# Designing a minibinder against an archaeal TfoX/Sxy protein

The target was a TfoX/Sxy family protein, or possibly one domain of it, from a Candidatus Methanofastidiosa archaeon.

Target sequence: MSWNKSPPELIELFADLNEPFECERKKMFGYPVCYVNGNMFTGLYEDKIIIRLSNEEKEEALSKKELFGPFESMGKTMKQYVTIIDPLTKERSFIASWLNKSFEYTKSLPPKEKKKG

The site was a face of strands and loops, rich in methionines and aromatic residues and bordered by lysines. A 93-residue minibinder met it mainly through its first and third helices.

Starting binder: EEEEEEEEEEETEEEAHIRWIKSRLRKILLRIFISGEDLEEALEEIVEIAKKSKNKLEKKAVKEVFEEAEDDVSDFAKKPVKKALKKIDEILQ

Structure prediction before any mutation:
């Protein structure tokens, strides 16, 4: 089992496409991730973009098996997320559209609050 | 210019095991942070890895991943990481 870094070109693309969003930008073990109101909405995992979606949008995305897949790690599925497959081969407007869906959905979720301020 | 050469940088068996430990721990922690998985379930997997970490290098690798997690994640995930660290310290002695 190995830990695969994201390609540099994908990191650049991801940063460019997420620039318009008012969000908190962090890294998680070297993978860039973005939060809104304390809830993660998107990030990189290996060579894929992960996005958090509503159940309805997730079902729509997963019906397009050449564009999206489930987010799985160590035999477990992260039910709130889907992956955009081969993002460097996709049109930027396609990715941007789905990032926006993810941002708006996640922004609508209850904020996560830090009680130890 | 190419900086990597074919070389004797083949990993030793110990180095490969250290990389495996770190990789597995990172994936478990990532799963907790992304999915909101119950810490108790994930703790069982973490404890099993810590018990297999018998020498100083392996124990150091486990601690490094948790320190990395504490620095990398937002404040809202910090408390579960600190709780896991306490358990790991007890196991590693």
């Amino acid at each position: 089992m190995s830990w695969n870094k994201s390609p540099p070109e994908l990191i650049e693309l991801f940063a460019d496409l997420n620039e318009p969003f008012e969000c908190e930008r962090k890294k998680m073990f070297g993978y860039p991730v973005c939060y809104v109101n304390g809830n993660m909405f998107t990030g990189l995992y290996e060579d894929k973009i992960i996005i958090r979606l509503s159940n309805e949008e997730k079902e729509e995305a997963l019906s397009k098996k050449e564009l999206f897949g489930p987010f799985e790690s160590m035999g477990k599925t992260m039910k709130q997320y889907v992956t955009i497959i081969d993002p460097l081969t996709k049109e930027r407007s396609f990715i941007a559209s789905w990032l926006n869906k993810s941002f708006e959905y996640t922004k609508s979720l209850p904020p996560k609050e830090k009680k130890k301020g | 210019e190419e900086e990597e050469e074919e070389e004797e940088e083949e990993e030793t068996e110990e180095e490969a095991h250290i990389r495996w430990i770190k990789s597995r721990l990172r994936k478990i922690l990532l799963r907790i942070f992304i999915s909101g998985e119950d810490l108790e379930e994930a703790l069982e997997e973490i404890v099993e890895i810590a018990k297999k970490s018998k020498n100083k290098l392996e124990k150091k690798a486990v601690k490094e991943v948790f320190e990395e997690a504490e620095d990398d994640v937002s404040d809202f995930a910090k408390k579960p990481v600190k709780k896991a660290l306490k358990k790991i310290d007890e196991i590693l002695q």

Nothing here was measured; every structure and outcome is a computed prediction. Each round placed mutations in the best binder so far, called the template, and was judged against it.

Round 1. When S23V+R26K was introduced, binding was predicted to improve. Binder S23 had only grazed target W3, whereas valine nestled against target M1, S2 and W3. Binder K26 kept the arginine's contact with target F29 and also reached W3. More nonpolar contact with the target's N-terminus probably helped, although binder D72 lost a hydrogen bond. Both mutations entered the template.

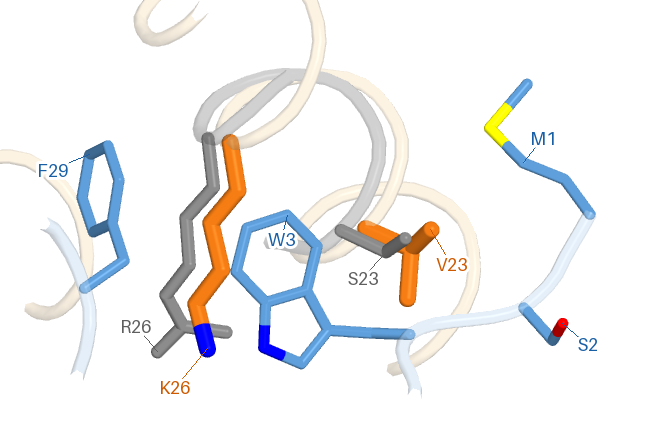
S23V+R26K beside target M1, S2, W3 and F29, with old side chains gray, new ones orange and target residues blue. Here and below, any dashes link polar atoms that lie close in one sampled model; the text goes by what most predictions agree on, which may be fewer bonds.

Round 2. L29Y+L30D made predicted binding far weaker, and the complex could not be modelled reliably. Binder L29 had rested on target F29, and binder L30 had sat among target W3, M28, F29, Y31 and Y45. Burying aspartate's charge in such nonpolar surroundings is a likely cause, though the tyrosine may have contributed.

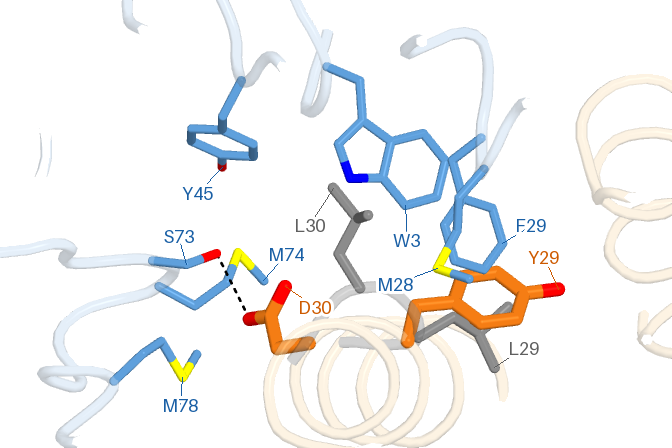
L29Y+L30D with target W3, M28, F29 and Y45.

Round 3. Predicted affinity following V23I+R31H+E41L turned out higher, and all three were kept. Binder I23 and H31 touched the same target residues as their predecessors, while L41 gave up a salt bridge to target K76. Replacing arginine removed a positive charge beside that lysine, which may have offset the loss, but no single mutation can be credited.

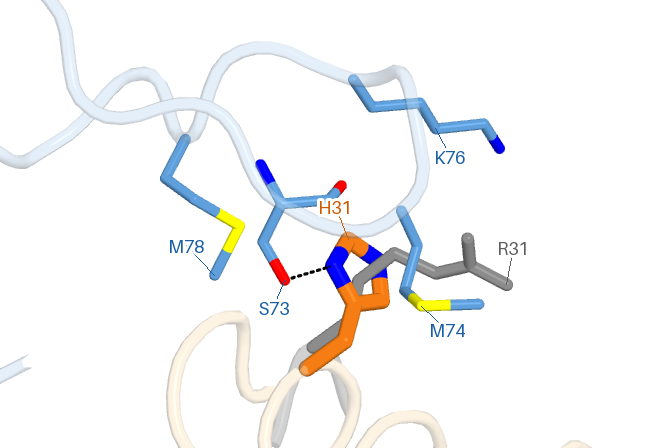
R31H near target S73, M74, K76 and M78.

Round 4. The R24Y+K27Y+V73M variant was predicted to engage the target far less strongly than the template did, with no dependable placement. Binder R24 had touched target M1, and binder K27 had lain along target M1, W3 and M74, hydrogen-bonding to the S2 backbone. Rigid rings may fit poorly where these flexible chains lay. Binder V73 had been marginal to the interface.

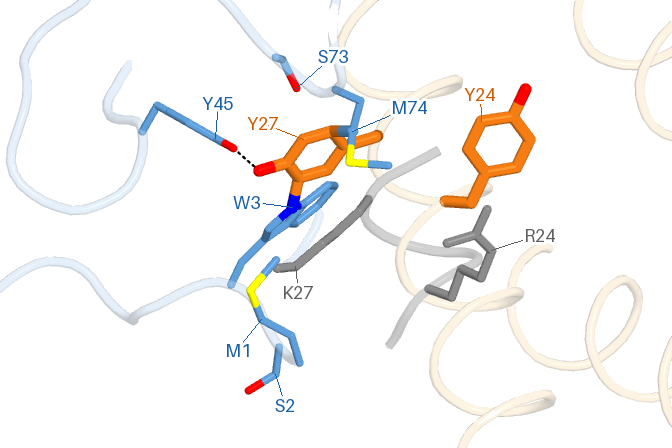
R24Y+K27Y near target M1, S2, W3 and M74.

Round 5. With E2F+A77D introduced, modelled binding improved, and the pair was carried forward. Binder position 2 made no lasting target contact before or after. Binder A77 had made none either, but aspartate formed a salt bridge with target K112. That charge pairing is the likelier explanation, although it was not tested alone.

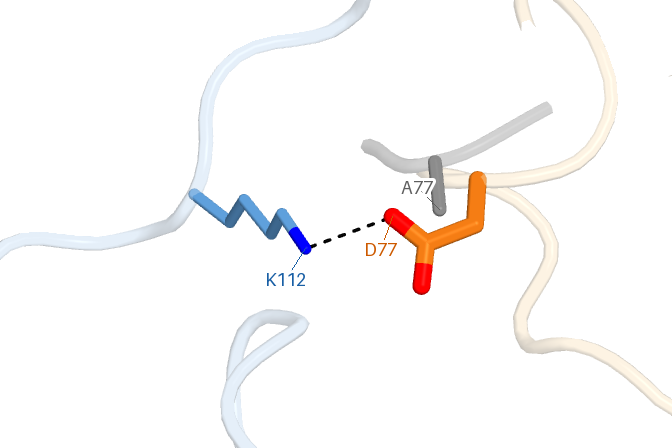
A77D with target K112.

Round 6. K27H+S74P made computed binding far weaker. Binder H27 lost target M1 but gained M74 and a hydrogen bond to Y45, while binder P74 touched target Y35 as serine had. Elsewhere, binder I23 let go of target M1 and S2. A looser hold on the N-terminus, or proline's constraint on the binder loop, may have outweighed the gains.

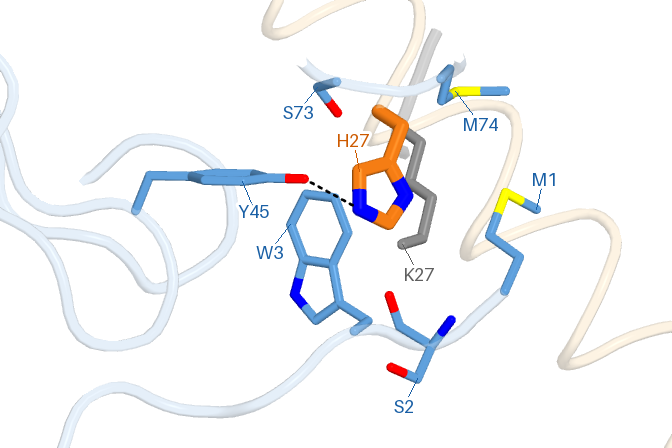
K27H among target M1, S2, W3, Y45 and M74.

Round 7. Affinity following K27H+F76A was predicted to be lower. The histidine again traded target M1 for Y45 and M74. Binder F76 had spread across target N37, G38 and K112 through K114, whereas alanine reached only K112. Either loss could have mattered, and the milder decline suggests that proline added to the harm in round 6.

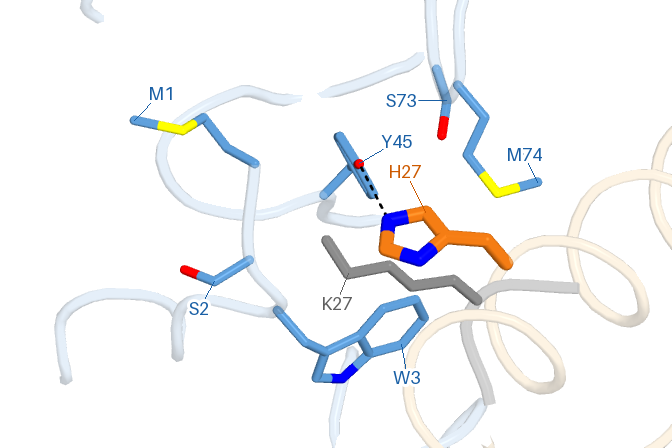
K27H near target M1, W3, Y45 and M74.

Round 8. The L29H+S74D variant engaged the target far less strongly in the prediction, and its position was uncertain. Binder L29 had covered target F29, and binder S74 had lain against target Y35. Polar histidine and charged aspartate plausibly suited those aromatic surfaces less well.

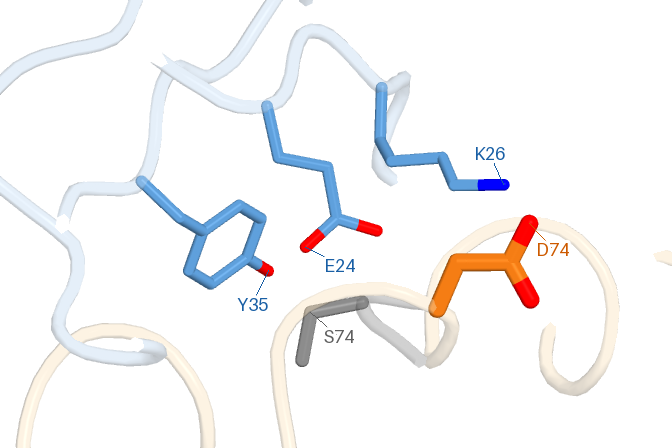
S74D, overlaid on the template's pose, near target E24, K26 and Y35.

Round 9. When K26W+A69V+D75Y was introduced, binding was expected to weaken sharply, and no trustworthy complex emerged. Binder K26 and A69 had both touched target F29, so larger replacements may have crowded it. Tyrosine also could not reproduce the salt bridge from binder D75 to target K26.

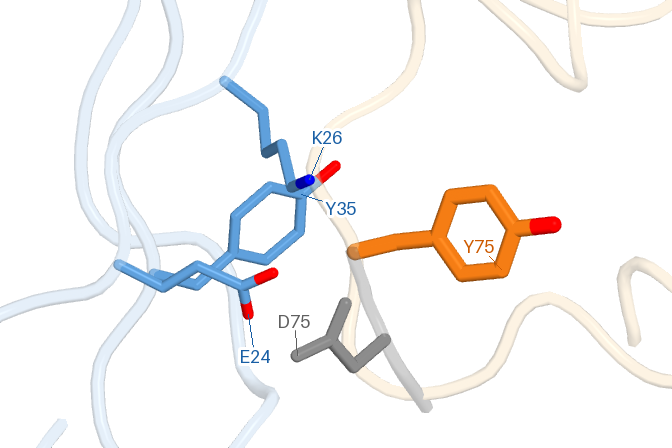
D75Y, overlaid on the template's pose, near target E24, K26 and Y35.

Round 10. F33I+D72A made predicted binding far stronger, and both joined the template. Both binder positions still touched target M28. Binder A72 lost the aspartate's hydrogen bond to the target F29 backbone, but its own backbone bonded to target Y35. Binder D71 gained a backbone-to-backbone hydrogen bond with target K27, and binder L30 regained target W3 and F29. Smaller, uncharged side chains may have let the helices settle closer.

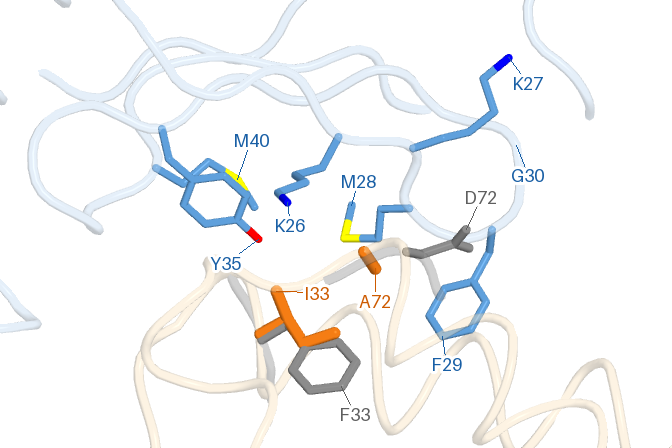
F33I+D72A around target K27, M28, F29 and Y35.

Round 11. Computed affinity following I33F+D75S turned out far lower, with no convincing bound arrangement. Binder I33 had touched target M28, but so had phenylalanine in earlier templates. That points toward the loss of binder D75's salt bridge to target K26, although the ring may have fitted less well in this template.

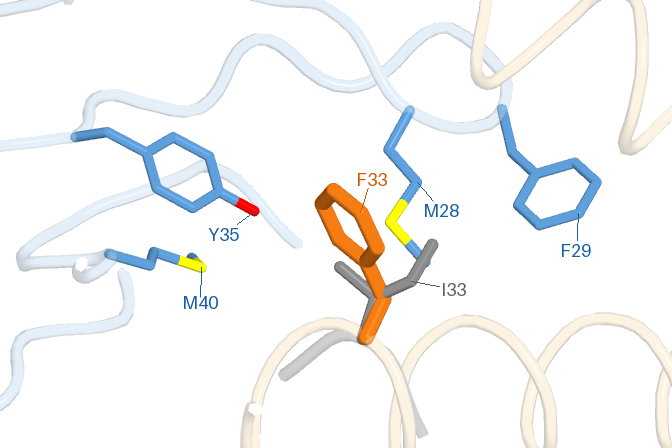
I33F near target M28, F29, Y35 and M40.

Round 12. The R24Y+S74P variant was modelled as engaging the target far less strongly than the template did. Binder Y24 kept target M1 and added M74, and binder P74 kept target Y35 and G38, so their own contacts do not explain the result. However, neighboring binder D75 lost its backbone hydrogen bond to target E24, consistent with proline distorting the loop. Binder H31 also lost a bond to target S73.

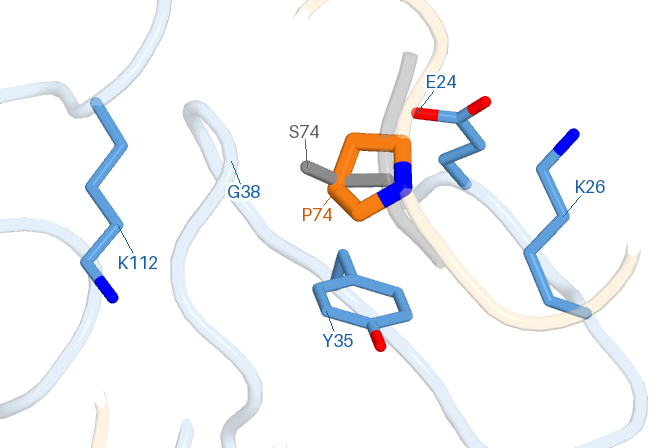
S74P near target E24, K26, Y35 and G38.

Round 13. Once V65F+V73E was introduced, predicted binding weakened greatly, leaving the binder's placement in doubt. Binder V65 had bordered target F29, where another ring may not fit. Binder V73 had only brushed target K26 and Y35, so its contacts say little about the glutamate.

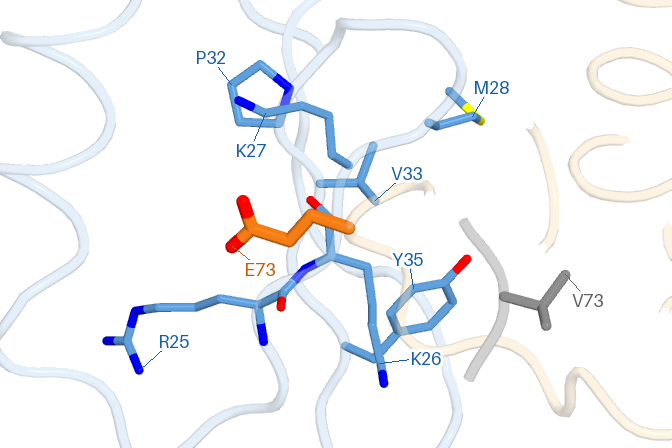
V73E, overlaid on the template's pose, near target K26, K27 and Y35.

Round 14. E68I+D77E made expected binding far weaker, and no reliable complex was found. Binder E68 had leaned against target F29, and binder D77 had paired with target K112. Isoleucine is less favorable in helices, and glutamate's extra length could misplace the charge, but the contacts do not settle the cause.

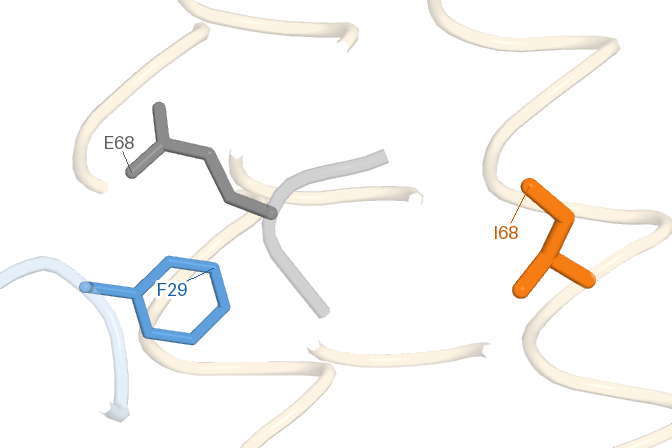
E68I, overlaid on the template's pose, beside target F29.

Round 15. Predicted affinity following K26R+K27V turned out lower. Binder R26 kept target W3 and F29. Binder V27 kept target W3 and gained M74, but lost M1 and the hydrogen bond to the S2 backbone. Valine probably lacked the reach to hold the N-terminus, though this pair also undid a round 1 mutation.

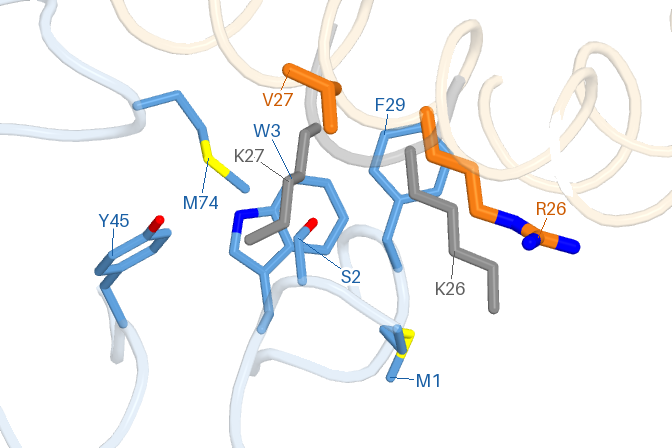
K26R+K27V near target M1, S2, W3, F29 and M74.

Round 16. The E5D+D71L variant was predicted to engage the target about as strongly as the template did, and was not adopted. Binder position 5 had no stable target contact in either form. Binder L71 only skimmed target K26 and K27, losing the backbone bond to the latter, which suggests that bond was dispensable.

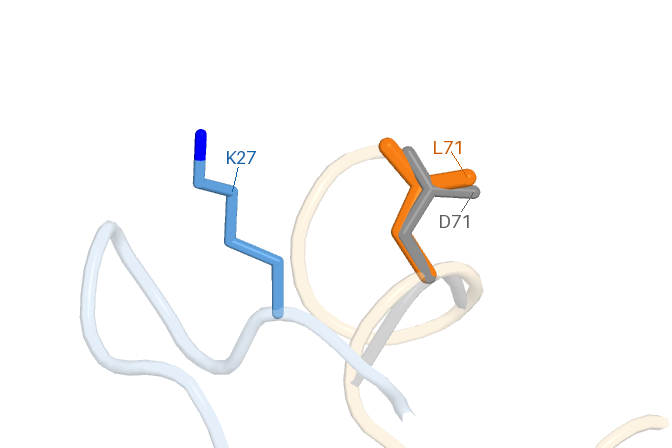
D71L beside target K27.

The best design was the round 10 template, carrying E2F+S23I+R26K+R31H+F33I+E41L+D72A+A77D. It had a confidently modelled interface and was predicted to bind far better than the starting binder.

Final binder: EFEEEEEEEEETEEEAHIRWIKIRLKKILLHIIISGEDLELALEEIVEIAKKSKNKLEKKAVKEVFEEAEDAVSDFDKKPVKKALKKIDEILQ

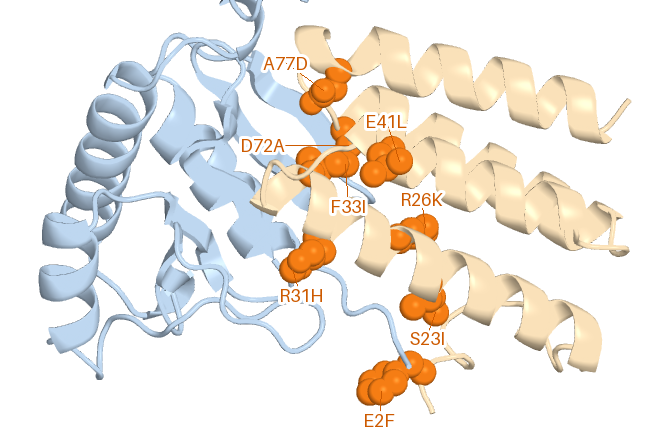
The final complex, with the target pale blue, the binder pale orange and side chains that differ from the start as orange spheres.

Because mutations came in groups, advice on individual positions is inference. The predictions favor a nonpolar center: binder L30, I33 and I34 around target M28, and binder L29, V65 and A69 around target F29, with a small, uncharged A72 alongside. At the target's N-terminus, they favor an aliphatic residue at binder position 23 and lysines at 26 and 27. At the rim, they favor binder H31 near target S73 and K76, binder F76 against target K112, and aspartates at binder 75 and 77 facing target K26 and K112. They argue against charge at binder 30, added bulk around target F29, replacing binder K27 or D75, and proline at binder 74.